A protein surface that mixes hydrocarbon with charge poses a chemical problem for any binder. Covering nonpolar side chains releases water and is generally favorable, but covering a charged group is costly unless a new polar partner replaces that water. The largely helical site considered here, on a DUF86 domain-containing protein from Sphingobium, is such a surface.

Target sequence: MLAEDRDLAYLQTIVLLAERIKAHLDKVTVAQFMDSYDDIDLLSYRLSMVGEYANKLSASFRASHDHMPWIAMIGLRNIVAHEYARVDPGRIWATATDDLAALEQLCRDQIKLREP

The binder is a 121-residue nanobody whose three variable loops are CDR1, CDR2 and CDR3.

Starting sequence: QVQLVETGGGLVQPGGSLRLSCTASGFDVSYFSMHWVRQAPGKGLEWLSSITGYGGEISYADSVKGRFTISRDNAKNTLYLQMNSLQPDDTAVYFCARPQGYFGPPGQLYWGQGTQVTVSS

Every structure and outcome below is computed, and none has been measured by experiment. Residues are numbered sequentially along each chain, without an antibody numbering scheme, and all edits are to the binder. Each step is compared with the template, meaning the best design so far, which at first is the starting sequence.

## Step 1: Q100D

Q100, in CDR3, hydrogen bonds through its backbone to target R91. The Q100D mutant is expected to bind less avidly than the template and is set aside. Its pose is too uncertain to interpret, although an added negative charge may be unwelcome at a site containing target D98 and D99.

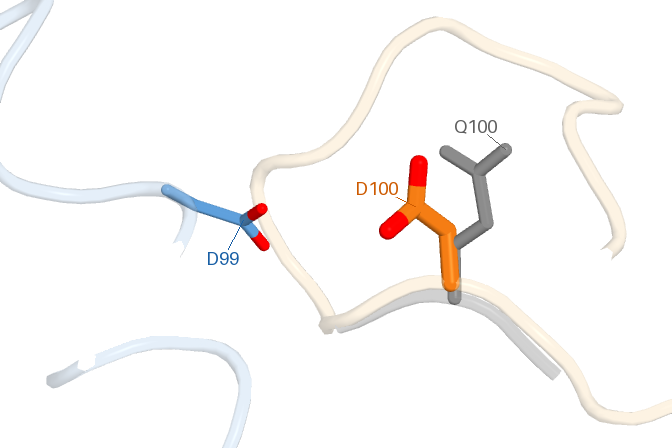
Q100D and target D99, with the old side chain in gray, the new one in orange and the target residue in blue. Each close-up shows one of several predicted models, with close polar atoms joined by dashes; some don't hold up in repeat predictions, and the text doesn't count them.

## Step 2: G104R

G104, in CDR3, makes a backbone hydrogen bond to target D99. Introducing G104R greatly raises the predicted affinity, and this variant becomes the template. The arginine lies against target D99 and forms a salt bridge with it. The gain may come from giving that carboxylate a side-chain partner, from stiffening the loop by replacing glycine, or both.

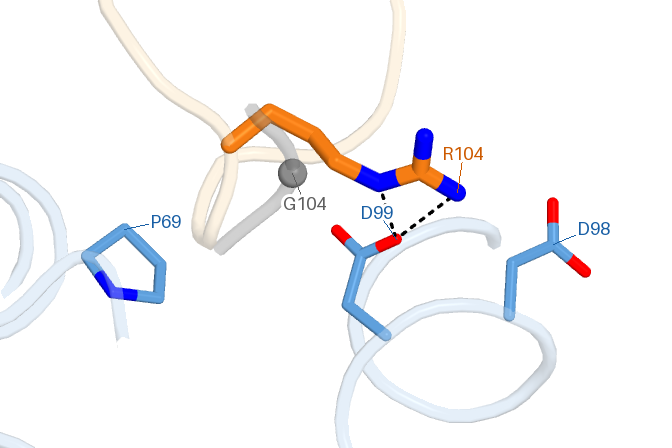
G104R with target P69, D98 and D99.

## Step 3: Y31L

Y31, in CDR1, rests on target V30 and M34, and its backbone hydrogen bonds to that of target G90. In this binder, Y31L severely impairs predicted binding, so tyrosine stays. Leucine reaches the same two side chains, but the backbone bond disappears. The broad aromatic ring may position the loop in a way that a smaller, branched group cannot.

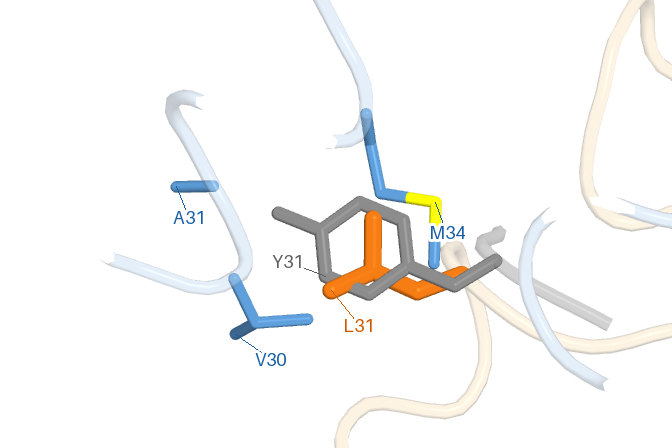
Y31L with target V30, A31 and M34.

## Step 4: Y54I/Y102W

Y54, in CDR2, contacts target Y37 and P89. Y102, in CDR3, sits among target L76, R91, I92 and T95, hydrogen bonding through its hydroxyl to the backbone of target D88 and through its own backbone to target T95. The double mutant is predicted to bind far less avidly, leaving the template unchanged.

Isoleucine retains only target P89. Tryptophan adds contact with target I79 and a backbone bond to target D99, while binder F103 reaches target L100, but the bond to target D88 is lost. Extra nonpolar contact may be a poor exchange for that bond, though the two edits cannot be separated here.

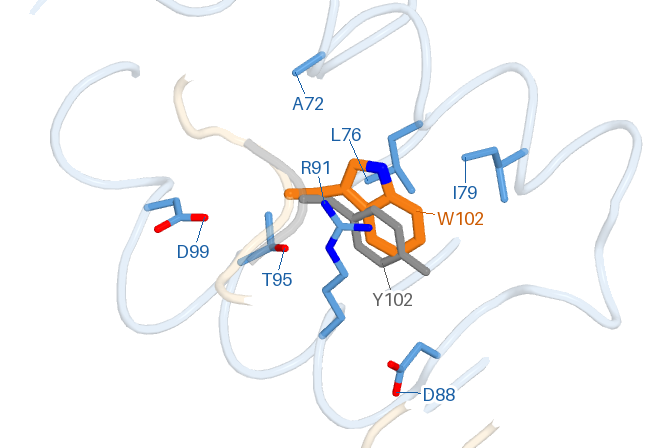
Y102W among target residues including L76, I79, D88 and R91.

## Step 5: Y54G

This edit removes the CDR2 ring that lies against target Y37 and P89. Introducing Y54G keeps the predicted affinity about the same, and the template is retained. Glycine makes no persistent contact, which suggests that the ring contributes little overall despite touching the target.

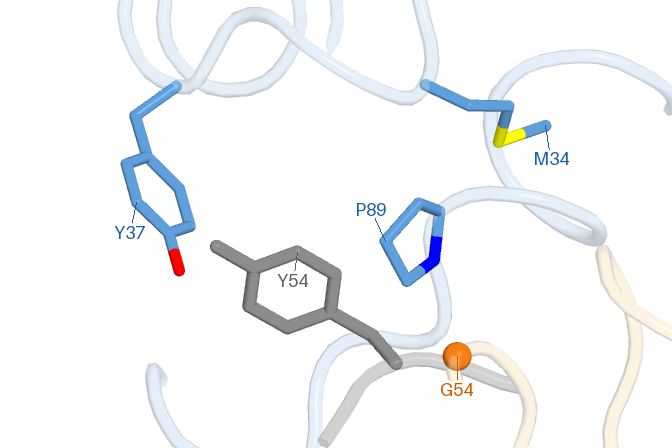
Y54G with target M34, Y37 and P89.

## Step 6: P105M

P105, in CDR3, only grazes target P69. When introduced into the template, P105M sharply impairs modelled binding and is dropped. Methionine finds no lasting partner, and binder Y102 loses its packing against target T95. Because proline restricts backbone rotation, its likely role is to shape the loop for its neighbors.

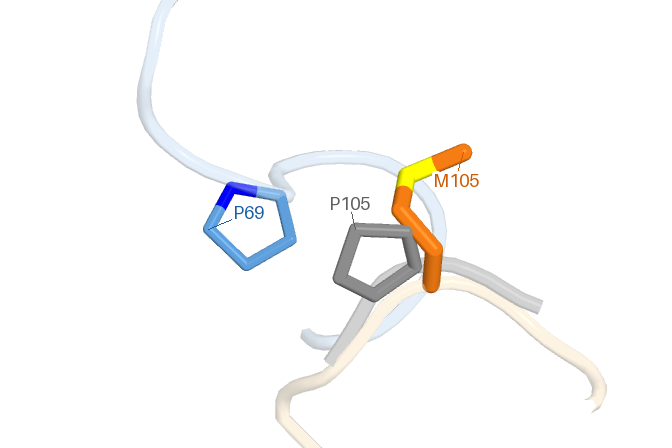
P105M with target P69.

## Step 7: Q100K/Y102D

In CDR3, the Q100 backbone bonds to target R91, while Y102 fits among target L76, R91, I92 and T95 and bonds to target D88. The Q100K/Y102D mutant is expected to bind far less avidly than the template and is not kept.

Lysine scarcely reaches target R91. Aspartate forms a salt bridge with that arginine, but gives up the bond to target D88 and the packing against target I92 and T95. A new charge pair may not repay the loss of a well-fitted ring, although either edit could contribute.

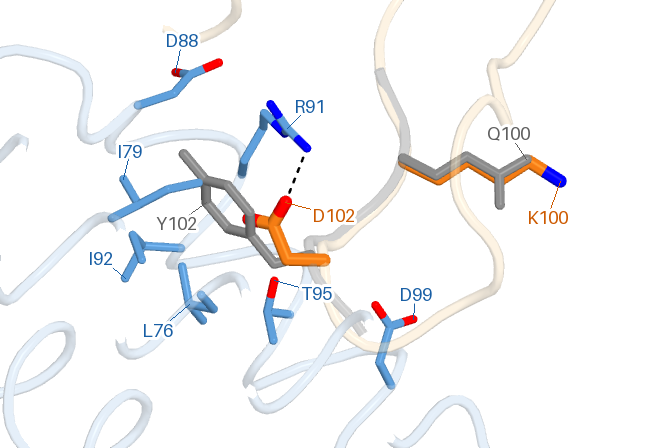
Q100K/Y102D among target residues including L76, D88, R91 and I92.

## Step 8: Y54L/P99E

Y54 touches target Y37 and P89, and P99, in CDR3, leans on target R91. Introducing Y54L/P99E raises the predicted affinity, and both edits enter the template.

Leucine contacts target M34 and P89. Glutamate stays against target R91 and adds a salt bridge, while binder Y102 no longer packs against target T95. The charge pair is a plausible source of the gain, but so is the altered nonpolar fit, and this step isolates neither.

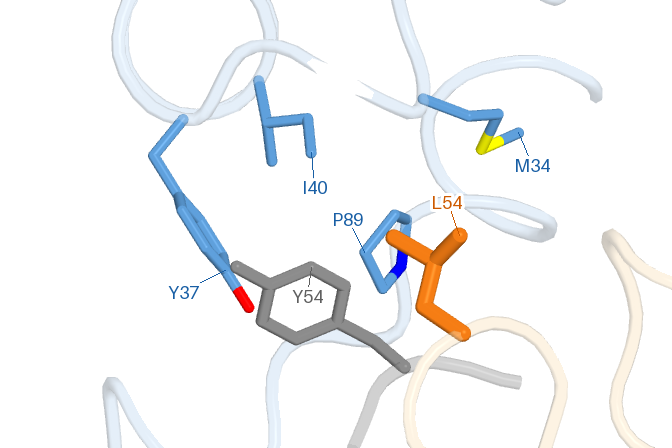
Y54L with target M34, Y37, I40 and P89.

## Step 9: Y102R/Y110F

Y102 now packs against target L76, R91 and I92, keeping both hydrogen bonds. Y110, also in CDR3, brushes target D98. Together, Y102R/Y110F severely impairs predicted binding, and the template stands. No reliable pose emerges, so contacts cannot explain the loss. Repulsion between the new arginine and target R91 is one possibility.

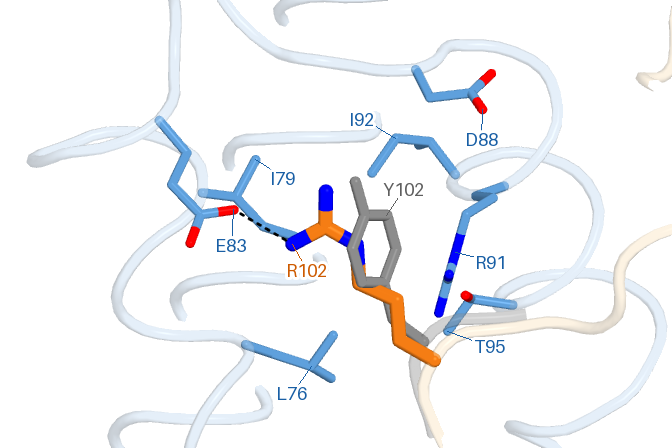
Y102R among target residues including L76, E83, D88 and R91.

## Step 10: D28T

D28, in CDR1, has no consistent contact with the target. The D28T mutant is expected to bind much as the template does and is not adopted. Threonine likewise finds no partner, so this position probably lies outside the working interface.

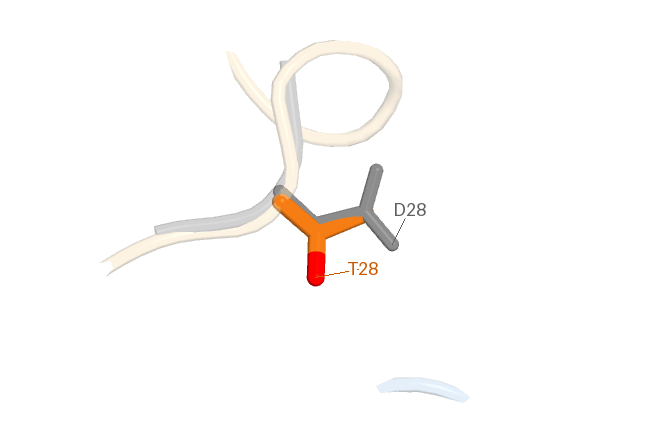
D28T, with no target residue near enough to be drawn.

## Step 11: L54V/Y102V

L54 covers target M34 and P89, while Y102 contacts target L76, R91 and I92 and bonds to target D88 and T95. Introducing L54V/Y102V lowers the computed affinity, so neither edit is kept. V54 preserves both contacts, whereas V102 loses target I92 and D88 and gains a backbone bond to target D99. Valine may be too short to replace the ring, though the pairing leaves the cause open.

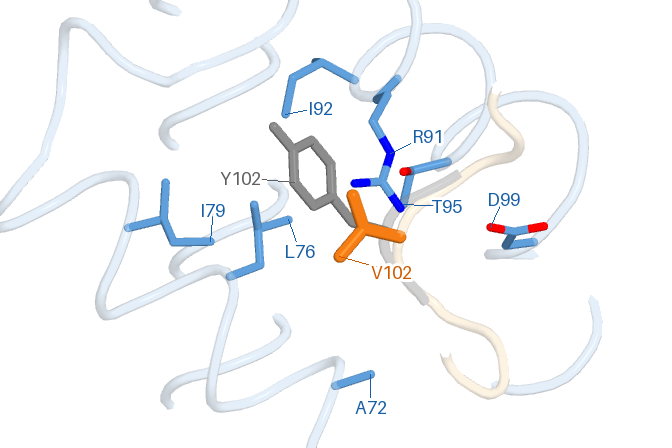
Y102V among target residues including L76, R91, I92 and T95.

## Step 12: Y102H

Here Y102 changes alone, with its ring against target L76, R91 and I92 and its hydroxyl bonded to target D88. In this binder, Y102H greatly impairs predicted binding, and tyrosine remains. Histidine keeps target L76 and R91 and the backbone bond to target T95, but loses target I92 and D88. An aromatic ring therefore seems insufficient without the reach and hydroxyl of tyrosine.

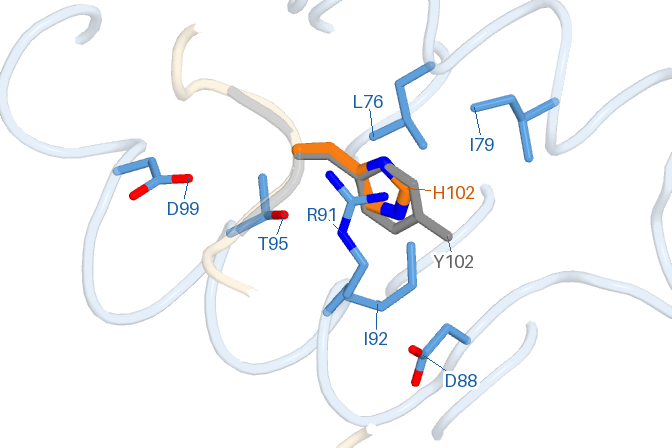
Y102H among target residues including L76, D88, R91 and I92.

## Step 13: S30K/L54Y

S30, in CDR1, makes no sustained contact, and L54 rests on target M34 and P89. The S30K/L54Y mutant is predicted to bind about as avidly as the template, which is retained. Lysine remains unengaged, and tyrosine meets target Y37, I40 and P89. Unless the edits offset each other, position 54 again appears tolerant.

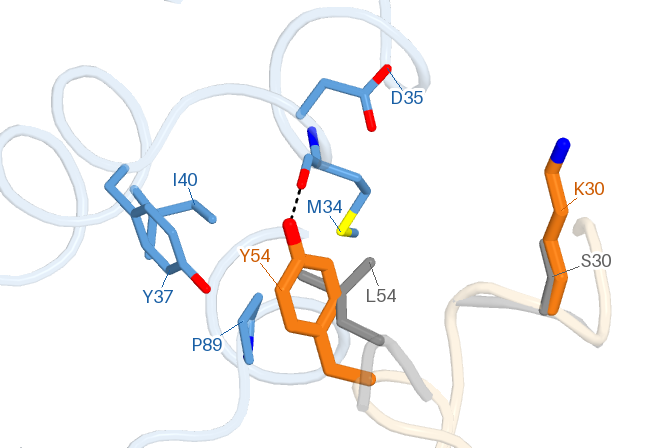
S30K/L54Y with target M34, D35, Y37, I40 and P89.

## Step 14: Y31L

In the current template, Y31 still lies on target V30 and M34 but lacks the backbone bond to target G90. Introducing Y31L lowers the predicted affinity here too, and the edit is discarded. Leucine touches the same two residues, so the contacts alone do not explain the loss. The larger, flatter tyrosine probably covers this patch better.

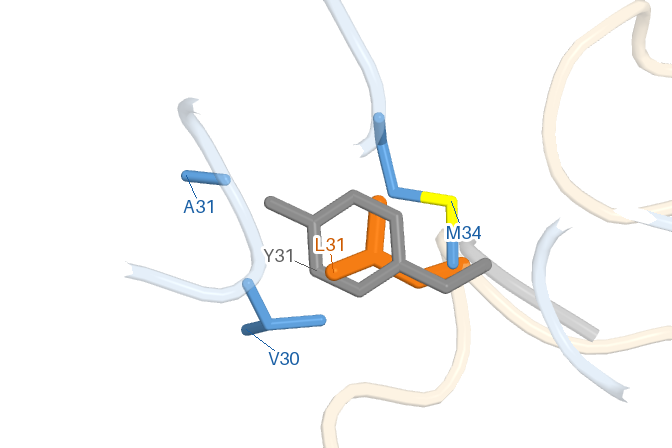
Y31L beside target V30, A31 and M34.

## Step 15: F32N

F32, in CDR1, lies against target G90. When placed in the template, F32N strongly impairs modelled binding and is rejected. Asparagine makes only glancing contact there, although binder R98 gains a salt bridge with target D98. Glycine leaves the helix backbone exposed, and a flat ring probably covers it better than a small amide can.

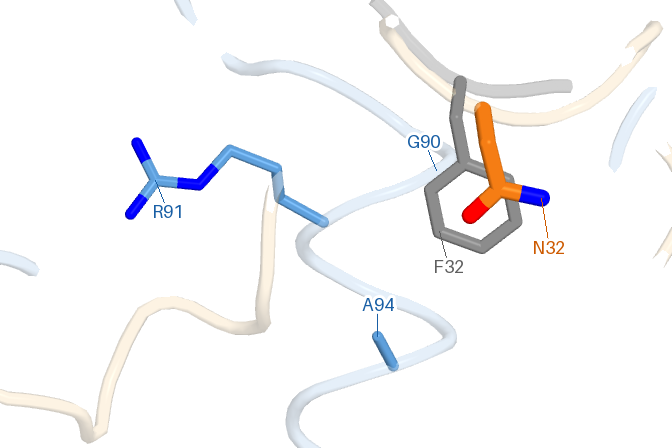
F32N with target G90, R91 and A94.

## Step 16: R104N

R104, in CDR3, packs against target D99 and pairs with its charge. The R104N mutant is expected to bind about as well as the template, so arginine stays. Asparagine hydrogen bonds to the same aspartate. The benefit in step 2 thus seems not to require a salt bridge, and a neutral polar partner, or simply the absence of glycine, may suffice.

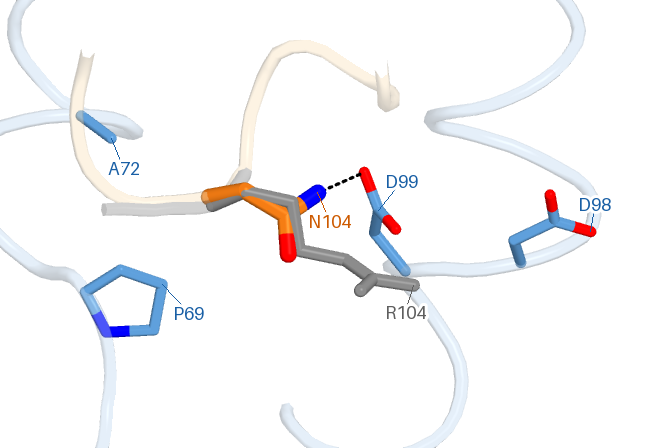
R104N with target P69, A72, D98 and D99.

## Step 17: Y110N

Y110, at the end of CDR3, makes marginal contact with target D98. Introducing Y110N leaves the predicted affinity essentially unchanged, and the template stands. Asparagine has no stable contact, suggesting that the ring adds little to the interface.

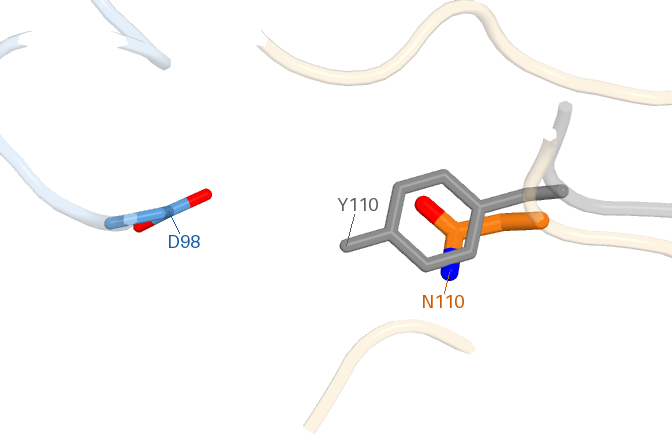
Y110N with target D98.

## Step 18: R98F

Binder R98, at the base of CDR3, only skims target A94. In this binder, R98F severely impairs computed binding and is not carried forward. Phenylalanine makes no lasting contact, yet other loops change theirs: binder S33 gains a backbone bond to target D88, and binder L54 meets target Y84 and V87. These shifts suggest that arginine helps set the loop conformation or the binder's orientation.

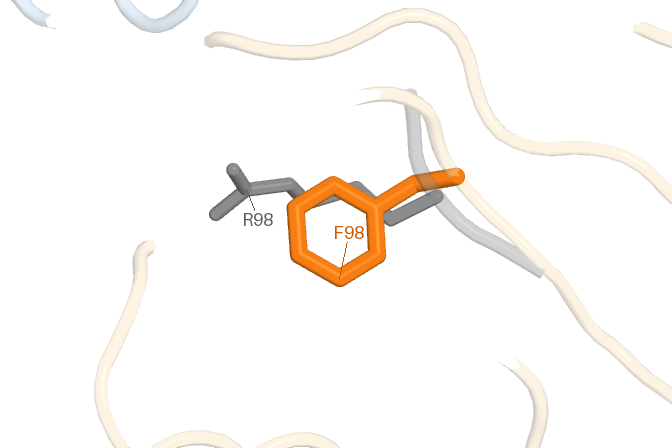
R98F, with the old binder laid onto the new pose and no target residue near enough to be drawn.

## Step 19: Q100R

Q100, in CDR3, engages target R91 through a backbone hydrogen bond. The Q100R mutant is predicted to bind more avidly and becomes the template. Arginine keeps that bond and adds no other, so direct contacts do not account for the gain. Given the loss with aspartate in step 1, longer-range attraction to the target's acidic residues is a reasonable inference. The lysine in step 7 is no test of this idea, because it accompanies Y102D.

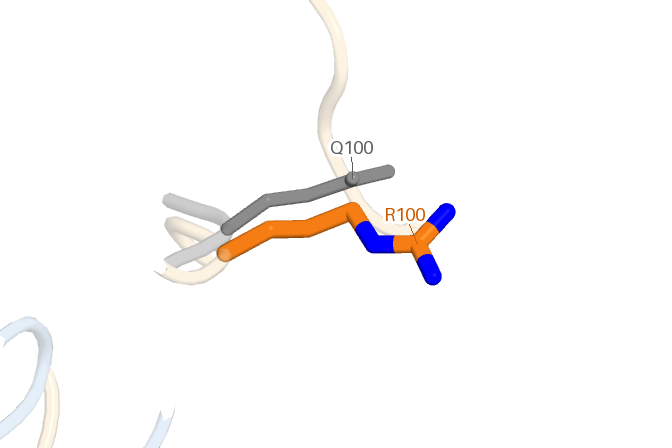
Q100R, with no target residue near enough to be drawn.

## What the target asks of a binder

The best design of the series carries Y54L/P99E/Q100R/G104R. Its interface is modelled with confidence, and it is predicted to bind far better than the starting design.

Final sequence: QVQLVETGGGLVQPGGSLRLSCTASGFDVSYFSMHWVRQAPGKGLEWLSSITGLGGEISYADSVKGRFTISRDNAKNTLYLQMNSLQPDDTAVYFCARERGYFRPPGQLYWGQGTQVTVSS

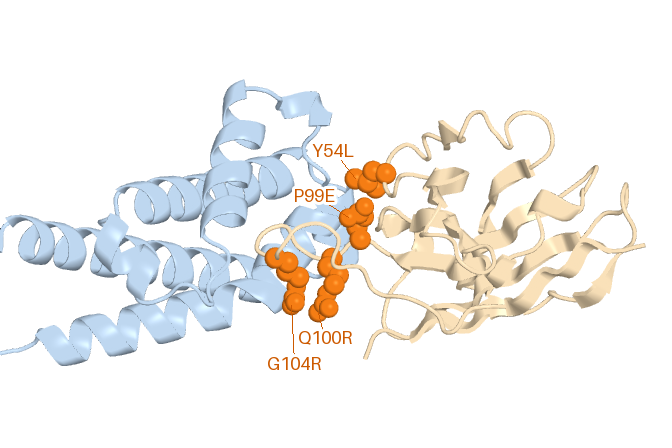
The whole final complex, with the target in pale blue, the binder in pale orange and the side chains that differ from the start as orange spheres.

The predictions favor an interface built on aromatic residues. Binder Y102 combines nonpolar packing with a hydrogen bond to the backbone of target D88, and every variant that replaces it fares worse. Beside it, binder F103 contacts target L47, V50, M73 and L76 and looks like a hydrophobic anchor, although no edit tests it. In CDR1, tyrosine is favored over leucine at position 31, against target V30 and M34, and phenylalanine over asparagine at position 32, against target G90.

Around these rings, the predictions favor polar groups that complement the target's charges. Binder position 104 does well with arginine or asparagine facing target D99, and position 100 prefers arginine and disfavors aspartate. Binder E99 pairs with target R91, though its benefit is seen only alongside another edit. Binder positions 28, 54 and 110, and probably 30, leave room for variation.

The predictions argue against giving up a fitted ring for a new charge, and against leaving glycine at position 104. They also favor preserving binder R98 and P105, which hardly touch the target but probably hold the contacting residues in place.